Engineer: What is the target, and what are we starting from? I have these two sequences.

Target: MSKRPPSIDSMLIAIPPEQIVLFKSIVESYDNLATLRTEDPTRHHLRIYFSADSRAEVEAMMASLAAQFTIERIGEG
Starting binder: SKKKLKKKLKKIVDDIYKGKDEKEIEKKLKEALEEEFKDDKSIKKALRIALKILDEAGEKAEKSGDEKEKKNYQKVRSIFVKVLNNLLKAYQ

The predicted pose of the binder on its target:
Amino acid sequence: MSKRPPSIDSMLIAIPPEQIVLFKSIVESYDNLATLRTEDPTRHHLRIYFSADSRAEVEAMMASLAAQFTIERIGEG
Amino acid sequence: SKKKLKKKLKKIVDDIYKGKDEKEIEKKLKEALEEEFKDDKSIKKALRIALKILDEAGEKAEKSGDEKEKKNYQKVRSIFVKVLNNLLKAYQ
Repeated sequence: MSKRPPSIDSMLIAIPPEQIVLFKSIVESYDNLATLRTEDPTRHHLRIYFSADSRAEVEAMMASLAAQFTIERIGEG
Repeated sequence: SKKKLKKKLKKIVDDIYKGKDEKEIEKKLKEALEEEFKDDKSIKKALRIALKILDEAGEKAEKSGDEKEKKNYQKVRSIFVKVLNNLLKAYQ
């Protein structure tokens, strides 16, 4: 019972609505790396959930995607 | 390996740089990609190859510092994103 469960991190982003479908499809192409949820559909806010152990890989993915997508980071979870 | 797809996409990028007709480019790009839009596994691979192509074009434009190369990259990106979105919507 003393084993610590993995921590879950998140980040909140805004993406232009016309880019969301492709962005989501690409993020989901990274097997078991991150899960996306719509936070506020009227503001096109998405929350990305991931294991804290995966933060470095998620940050690398987001940096790569920033070259192709208009991503506004609004907050961290 | 999707070496054949990557070669086709690189040729299409070159056609864009040469200023060929945009509607013909979109048709060629759609034809090259649509055969991969048969199942989720093939789509994931095609998306990752397309992203790599865009990253390479963007890196070239950044290293050159040339406004023409930046415009070429933006055109490549615009066309690729448009065609990929249309294929994803049709696949559903």

Analyst: The target is a DUF4911 domain-containing protein from Candidatus Binatus sp., possibly just one domain of it. The binder is a 92-residue minibinder. Every structure here is a computer prediction, and each verdict on binding is computed from such structures, not measured.

Engineer: What does the site look like?

Analyst: It is mostly helical. Target residues Val21, Leu22, Ile26 and Leu65 offer greasy surface, while Ser25, Ser29, Ser64 and Gln68 add polar, uncharged groups, and Asp31 sits in a loop with a negative charge. The binder covers this with its helices 3 and 4.

Engineer: Start with helix 3: lysine in place of Gly58. What does the glycine do?

Analyst: It has no steady contact with the target. The mutant ranks better and becomes the template. Lys58 now lies against the target's Ala67, probably because glycine has no side chain to offer and lysine has a long one.

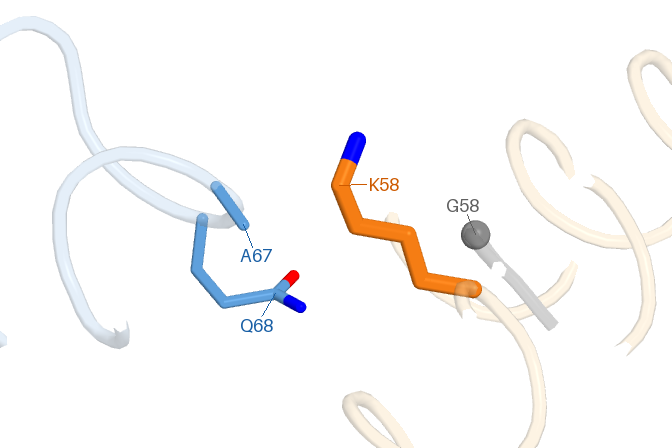
Lysine in place of Gly58, with target residues Ala67 and Gln68 drawn. Throughout, dashed lines are the polar contacts of just the one model drawn; some don't hold up in repeat predictions, and the text doesn't count them.

Engineer: Now a double mutant: valine in place of Ile16 on helix 1, and alanine in place of Tyr73 on helix 4.

Analyst: Ile16 touches nothing on the target, whereas Tyr73 hydrogen-bonds to Gln68 and to the backbone of Ala67. Predicted affinity decreases, so the template stays. Ala73 makes no steady contact, and binder residues Arg48 and Leu51 lose their packing on Tyr30 and Leu65. The missing tyrosine bonds are a likely reason, though the pair isn't separated here.

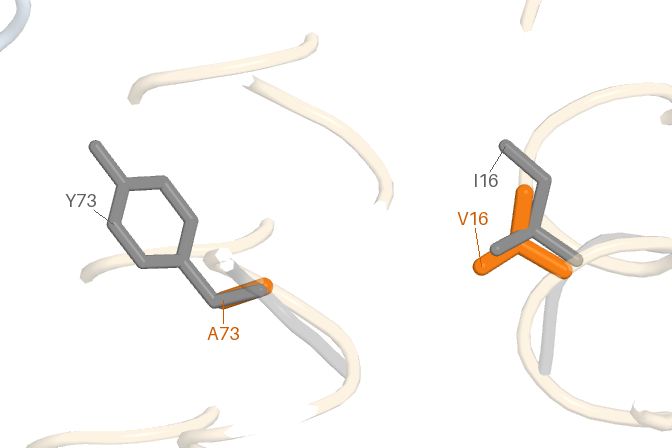
Alanine in place of Tyr73 and valine in place of Ile16, with the old binder laid onto the new pose and no target residue close enough to draw.

Engineer: Further along helix 4, what about tyrosine in place of Val81, which packs against the target's Leu22?

Analyst: This mutant is expected to be a weaker binder, and the template is unchanged. The new side chain has no reliably predicted position, so the contacts can't say why.

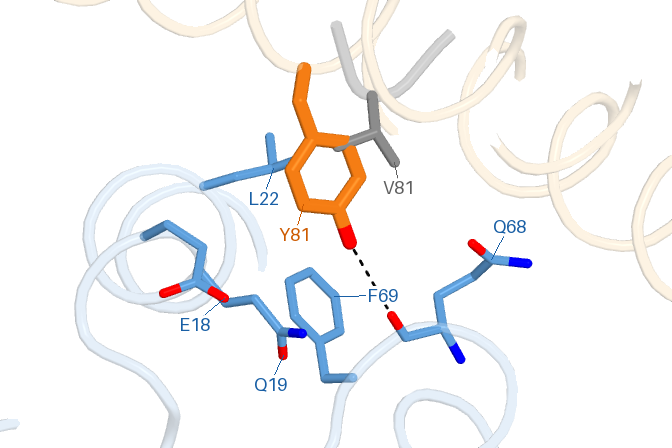
Tyrosine in place of Val81, with target residues Glu18, Gln19, Leu22, Gln68 and Phe69 drawn.

Engineer: Back on helix 3, try asparagine in place of Asp55. The aspartate hydrogen-bonds to Gln68.

Analyst: The mutation is predicted to stabilize the complex by a large margin, and the mutant is the new template. Asn55 keeps the bond to Gln68 and adds bonds to Ser64, both side chain and backbone. Arg48 also gains a bond to the backbone of Ser29. A neutral amide probably suits these uncharged partners better than a negative charge does.

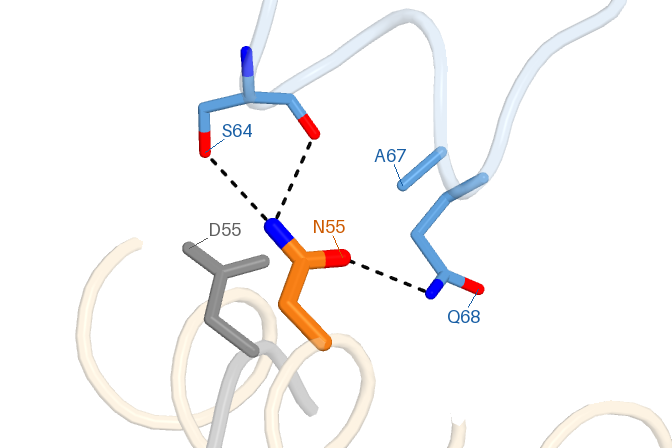
Asparagine in place of Asp55, with target residues Ser64, Ala67 and Gln68 drawn.

Engineer: Another pair: valine in place of Ile16 again, with phenylalanine in place of Val81. Ile16 is still without a target contact, and Val81 still rests on Leu22.

Analyst: Predicted affinity increases, and both mutations are carried forward. Phe81 reaches Leu22, Gln68 and Phe69, while Arg77 loses a bond to Gln68. The larger, aromatic side chain plausibly accounts for the wider contact. Val16 touches nothing, but its share of the gain isn't isolated.

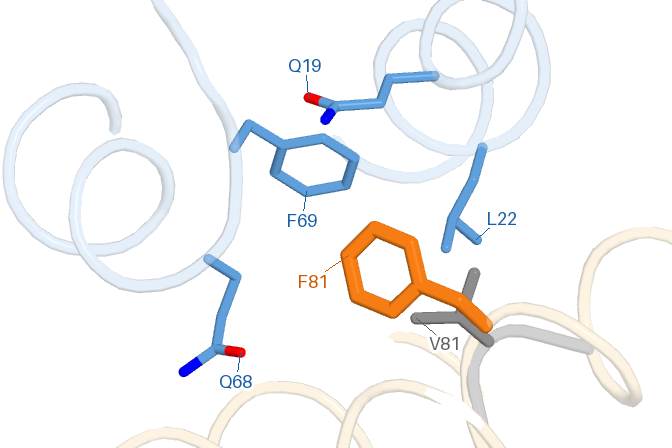
Phenylalanine in place of Val81, with target residues Gln19, Leu22, Gln68 and Phe69 drawn.

Engineer: Next, glutamate in place of Asp21, a loop residue with no steady target contact.

Analyst: The ranking hardly moves, and the template stays. Glu21 doesn't touch the target either, and the charge is the same, so little change is unsurprising.

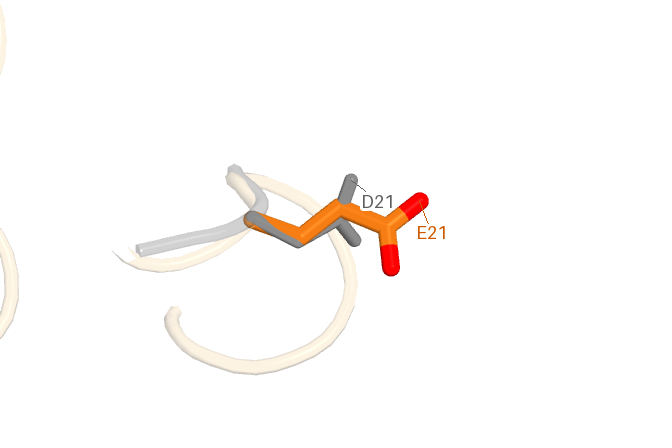
Glutamate in place of Asp21, with no target residue close enough to draw.

Engineer: Valine in place of Leu51, then. On helix 3, that leucine packs on Leu65 and Gln68.

Analyst: The mutant ranks worse and is dropped. Val51 touches Ile26 and Leu65 but no longer Gln68, and binder residue Leu88 loses Val21. The shorter side chain probably fills the space less well.

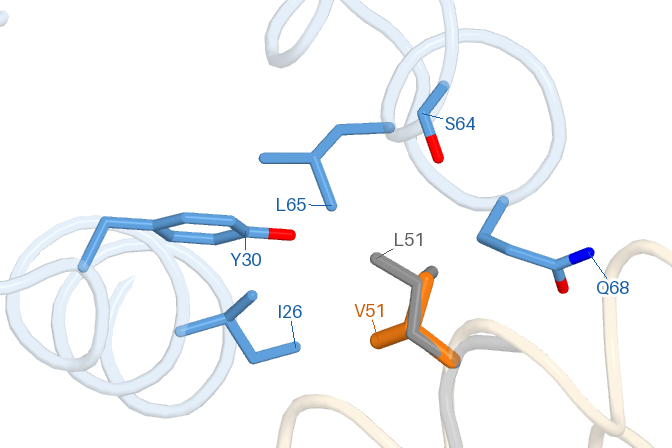
Valine in place of Leu51, with target residues Ile26, Tyr30, Ser64, Leu65 and Gln68 drawn.

Engineer: Two positions along, valine in place of Ile53. Does the isoleucine meet the target?

Analyst: Not steadily, and nor does Val53. Predicted affinity is about level, and the template is kept. With no contact before or after, the interface has little reason to respond.

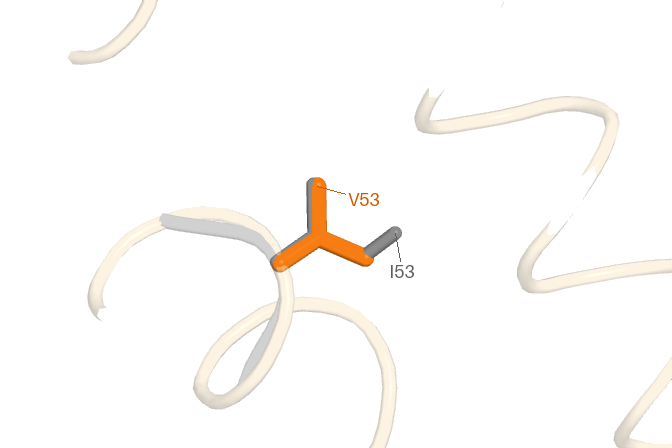
Valine in place of Ile53, with no target residue close enough to draw.

Engineer: Consider threonine in place of Lys44. The lysine, on helix 3, packs on Ser29 and forms a salt bridge with Asp31.

Analyst: The mutation is predicted to destabilize the complex strongly, so Lys44 stays. Thr44 still packs on Ser29, but the salt bridge is gone. Threonine has no charge to pair with Asp31, which is the likely cost.

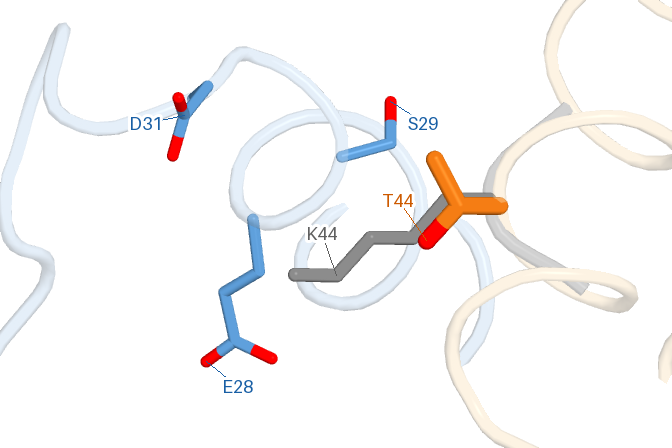
Threonine in place of Lys44, with target residues Glu28, Ser29 and Asp31 drawn.

Engineer: Now tyrosine in place of Phe81, together with aspartate in place of Gln92 in a loop. Phe81 packs on Leu22, Gln68 and Phe69; Gln92 has no steady contact.

Analyst: This double mutant is expected to be a much weaker binder, and the template holds. Tyr81 keeps all three packing contacts and even adds a hydrogen bond to the backbone of Gln68, while Asp92 touches nothing. The contacts don't explain the drop, and the two mutations aren't separated.

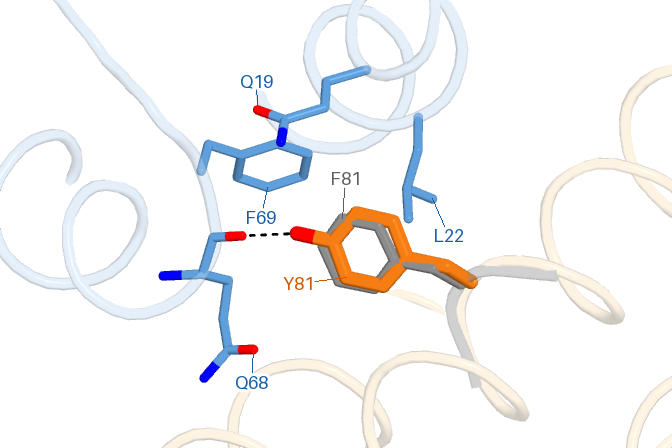
Tyrosine in place of Phe81, with target residues Gln19, Leu22, Gln68 and Phe69 drawn.

Engineer: Near the end of helix 4, arginine in place of Leu88. The leucine packs on Val21, Leu22 and Ser25.

Analyst: Predicted affinity decreases, and the leucine is retained. Arg88 packs on and hydrogen-bonds to Ser25 but leaves Val21 and Leu22. A charged side chain is probably a poor match for those greasy residues.

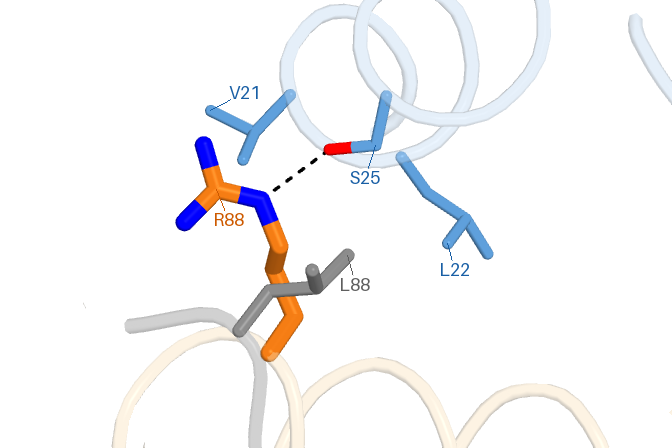
Arginine in place of Leu88, with target residues Val21, Leu22 and Ser25 drawn.

Engineer: Glutamine in place of Arg48, on helix 3? The arginine packs on Ser29 and Tyr30.

Analyst: The two rank about equally, so the template is unaltered. Gln48 still packs on Tyr30 and hydrogen-bonds to Ser29, side chain and backbone. Another polar side chain seems able to serve here without the charge.

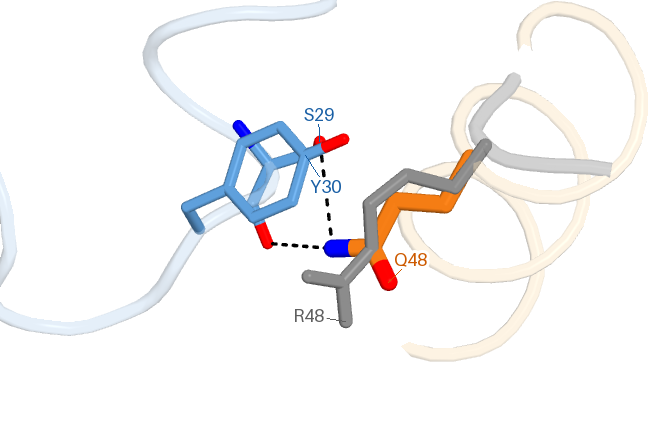
Glutamine in place of Arg48, with target residues Ser29 and Tyr30 drawn.

Engineer: A helix 3 pair: alanine in place of Leu51 and threonine in place of Leu54. Leu51 packs on Leu65 and Gln68; Leu54 packs on Gln68, and its backbone hydrogen-bonds there too.

Analyst: The complex is predicted to be far less stable, and neither mutation is kept. Ala51 touches only Ile26, and Thr54 has just a hydrogen bond to Gln68. Asn55 and Lys58 lose bonds as well. Less greasy bulk is the probable cause, but the shares of the two can't be told apart.

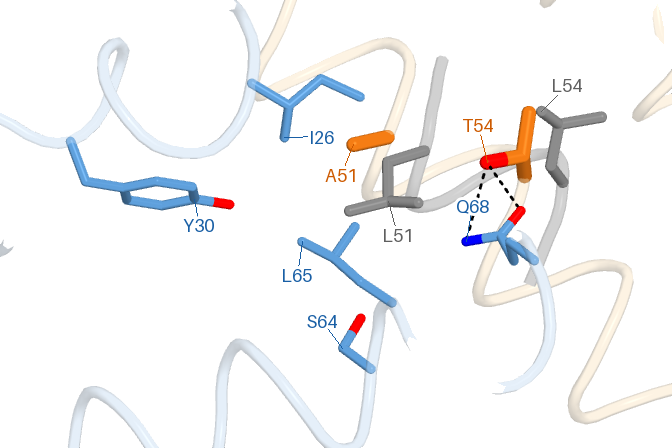
Alanine in place of Leu51 and threonine in place of Leu54, with target residues Ile26, Tyr30, Ser64, Leu65 and Gln68 drawn.

Engineer: And threonine in place of Leu47 on helix 3, with histidine in place of Arg77 on helix 4? Leu47 packs on Ser25 and Ile26; Arg77 hydrogen-bonds to the backbone of Gln68.

Analyst: The mutant ranks far worse, and the template remains. Neither new side chain is placed reliably, so the contacts give no clear reason and the blame can't be divided.

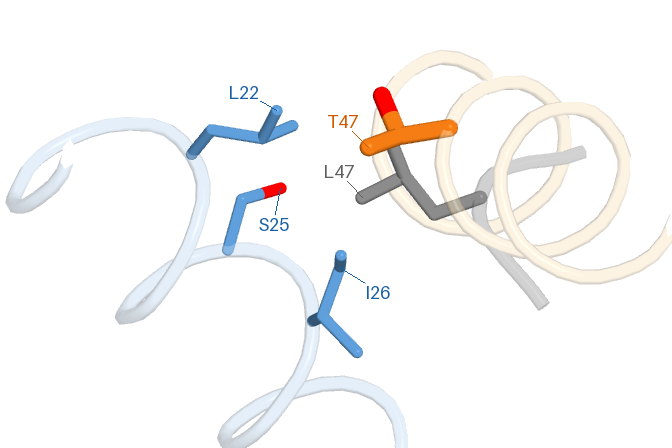
Threonine in place of Leu47, with target residues Leu22, Ser25 and Ile26 drawn.

Engineer: Return to Leu88, with its contacts to Val21, Leu22 and Ser25, and put methionine in its place.

Analyst: It is expected to be a weaker binder, so Leu88 stays. Met88 packs only on Ser25. Methionine is greasy too, so polarity isn't the issue; the lost contact with Val21 and Leu22 is the likelier one.

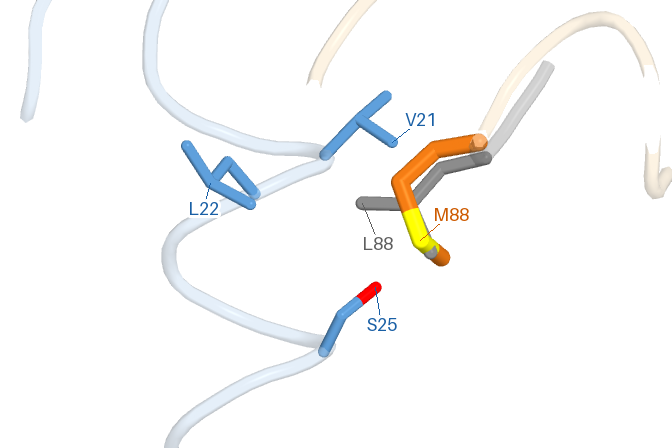
Methionine in place of Leu88, with target residues Val21, Leu22 and Ser25 drawn.

Engineer: Tryptophan in place of Arg48, which packs on Ser29 and Tyr30?

Analyst: Predicted affinity decreases sharply, and the arginine is kept. Trp48 holds on to Tyr30 but loses Ser29. A large, mostly nonpolar ring is probably a poor partner for that serine.

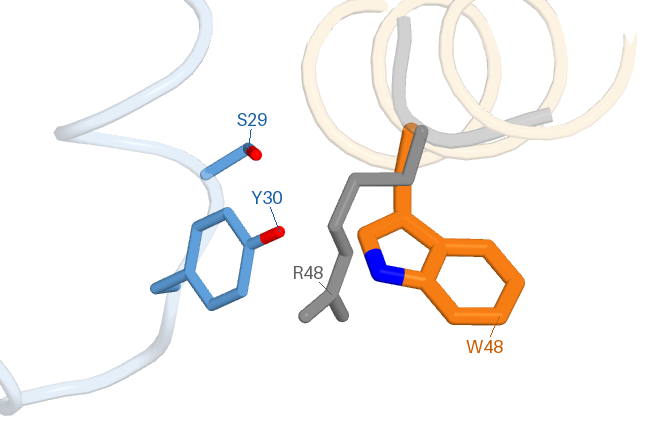
Tryptophan in place of Arg48, with target residues Ser29 and Tyr30 drawn.

Engineer: Aspartate in place of Glu35 on helix 2, plus serine in place of Lys82 on helix 4. Do the old residues touch the target?

Analyst: Neither does so steadily, and neither replacement does. The double mutant ranks much the same, and the template carries on. Even the loss of a positive charge at 82 passes without visible effect, perhaps because it lies outside the contact surface.

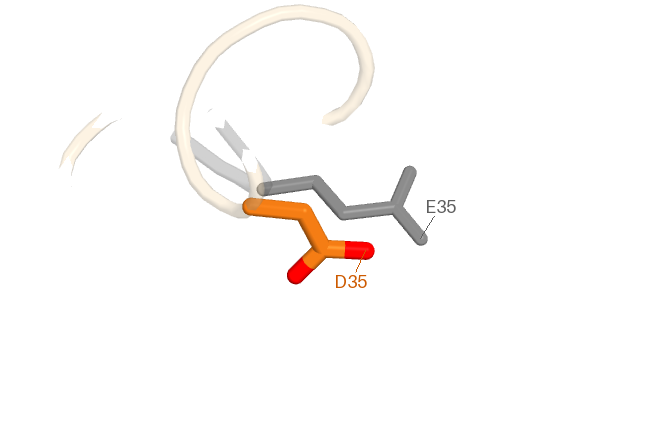
Aspartate in place of Glu35, with no target residue close enough to draw.

Engineer: Tyrosine in place of Leu47 and isoleucine in place of Leu54. Leu47 packs on Ser25 and Ile26; Leu54 packs on Gln68 and bonds to it through its backbone.

Analyst: The pair is predicted to destabilize the complex badly, and the template stands. Tyr47 shifts to Leu22 and Ser25, and Ile54 keeps only its packing. Lys44 loses its salt bridge, Lys58 its packing on Ala67, and Leu88 its contact with Ser25. The bulkier tyrosine may disturb its neighbours, but the pair isn't resolved.

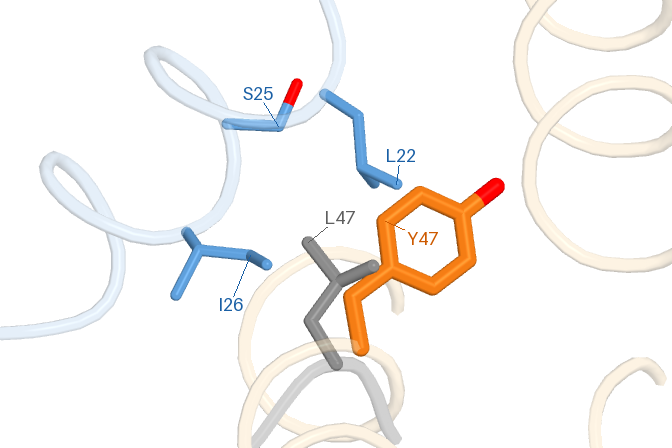
Tyrosine in place of Leu47, with target residues Leu22, Ser25 and Ile26 drawn.

Engineer: So which design finishes on top?

Analyst: The template carrying Val16, Asn55, Lys58 and Phe81. It ranks far better than the starting design in the predictions.

Final binder: SKKKLKKKLKKIVDDVYKGKDEKEIEKKLKEALEEEFKDDKSIKKALRIALKILNEAKEKAEKSGDEKEKKNYQKVRSIFFKVLNNLLKAYQ

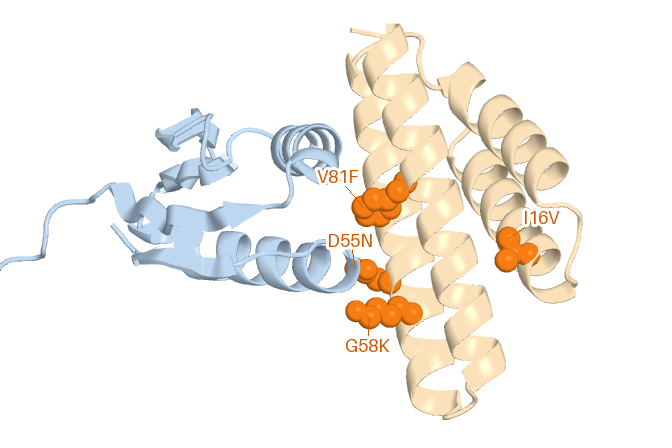
The whole final complex, target pale blue and binder pale orange, with the side chains that differ from the start as orange spheres.

Engineer: What does this target want from a binder?

Analyst: The predictions favor a greasy core with polar contacts around it. Leucine is preferred at 88, where methionine and arginine both fall short, and at 51, where valine alone does. At 81, phenylalanine looks best: valine ranks lower, and tyrosine fares poorly both alone and in a pair. Leucines at 47 and 54 look valuable, but they are only tested in pairs. Leu84 packs on Leu22 and is untested.

Among the polar positions, keep a positive charge at 44 for Asp31, a neutral asparagine at 55 for Ser64 and Gln68, and a long side chain such as lysine at 58 beside Ala67. Position 48 accepts arginine or glutamine, but not tryptophan. Tyr73 and Arg77 both bond near Gln68 and are worth keeping, though that evidence also comes from pairs.

Avoid trimming or charging the greasy contacts, and don't assume an added hydrogen bond pays for lost packing. Changes at 21, 35, 53 and 82, away from the target, barely matter in these predictions.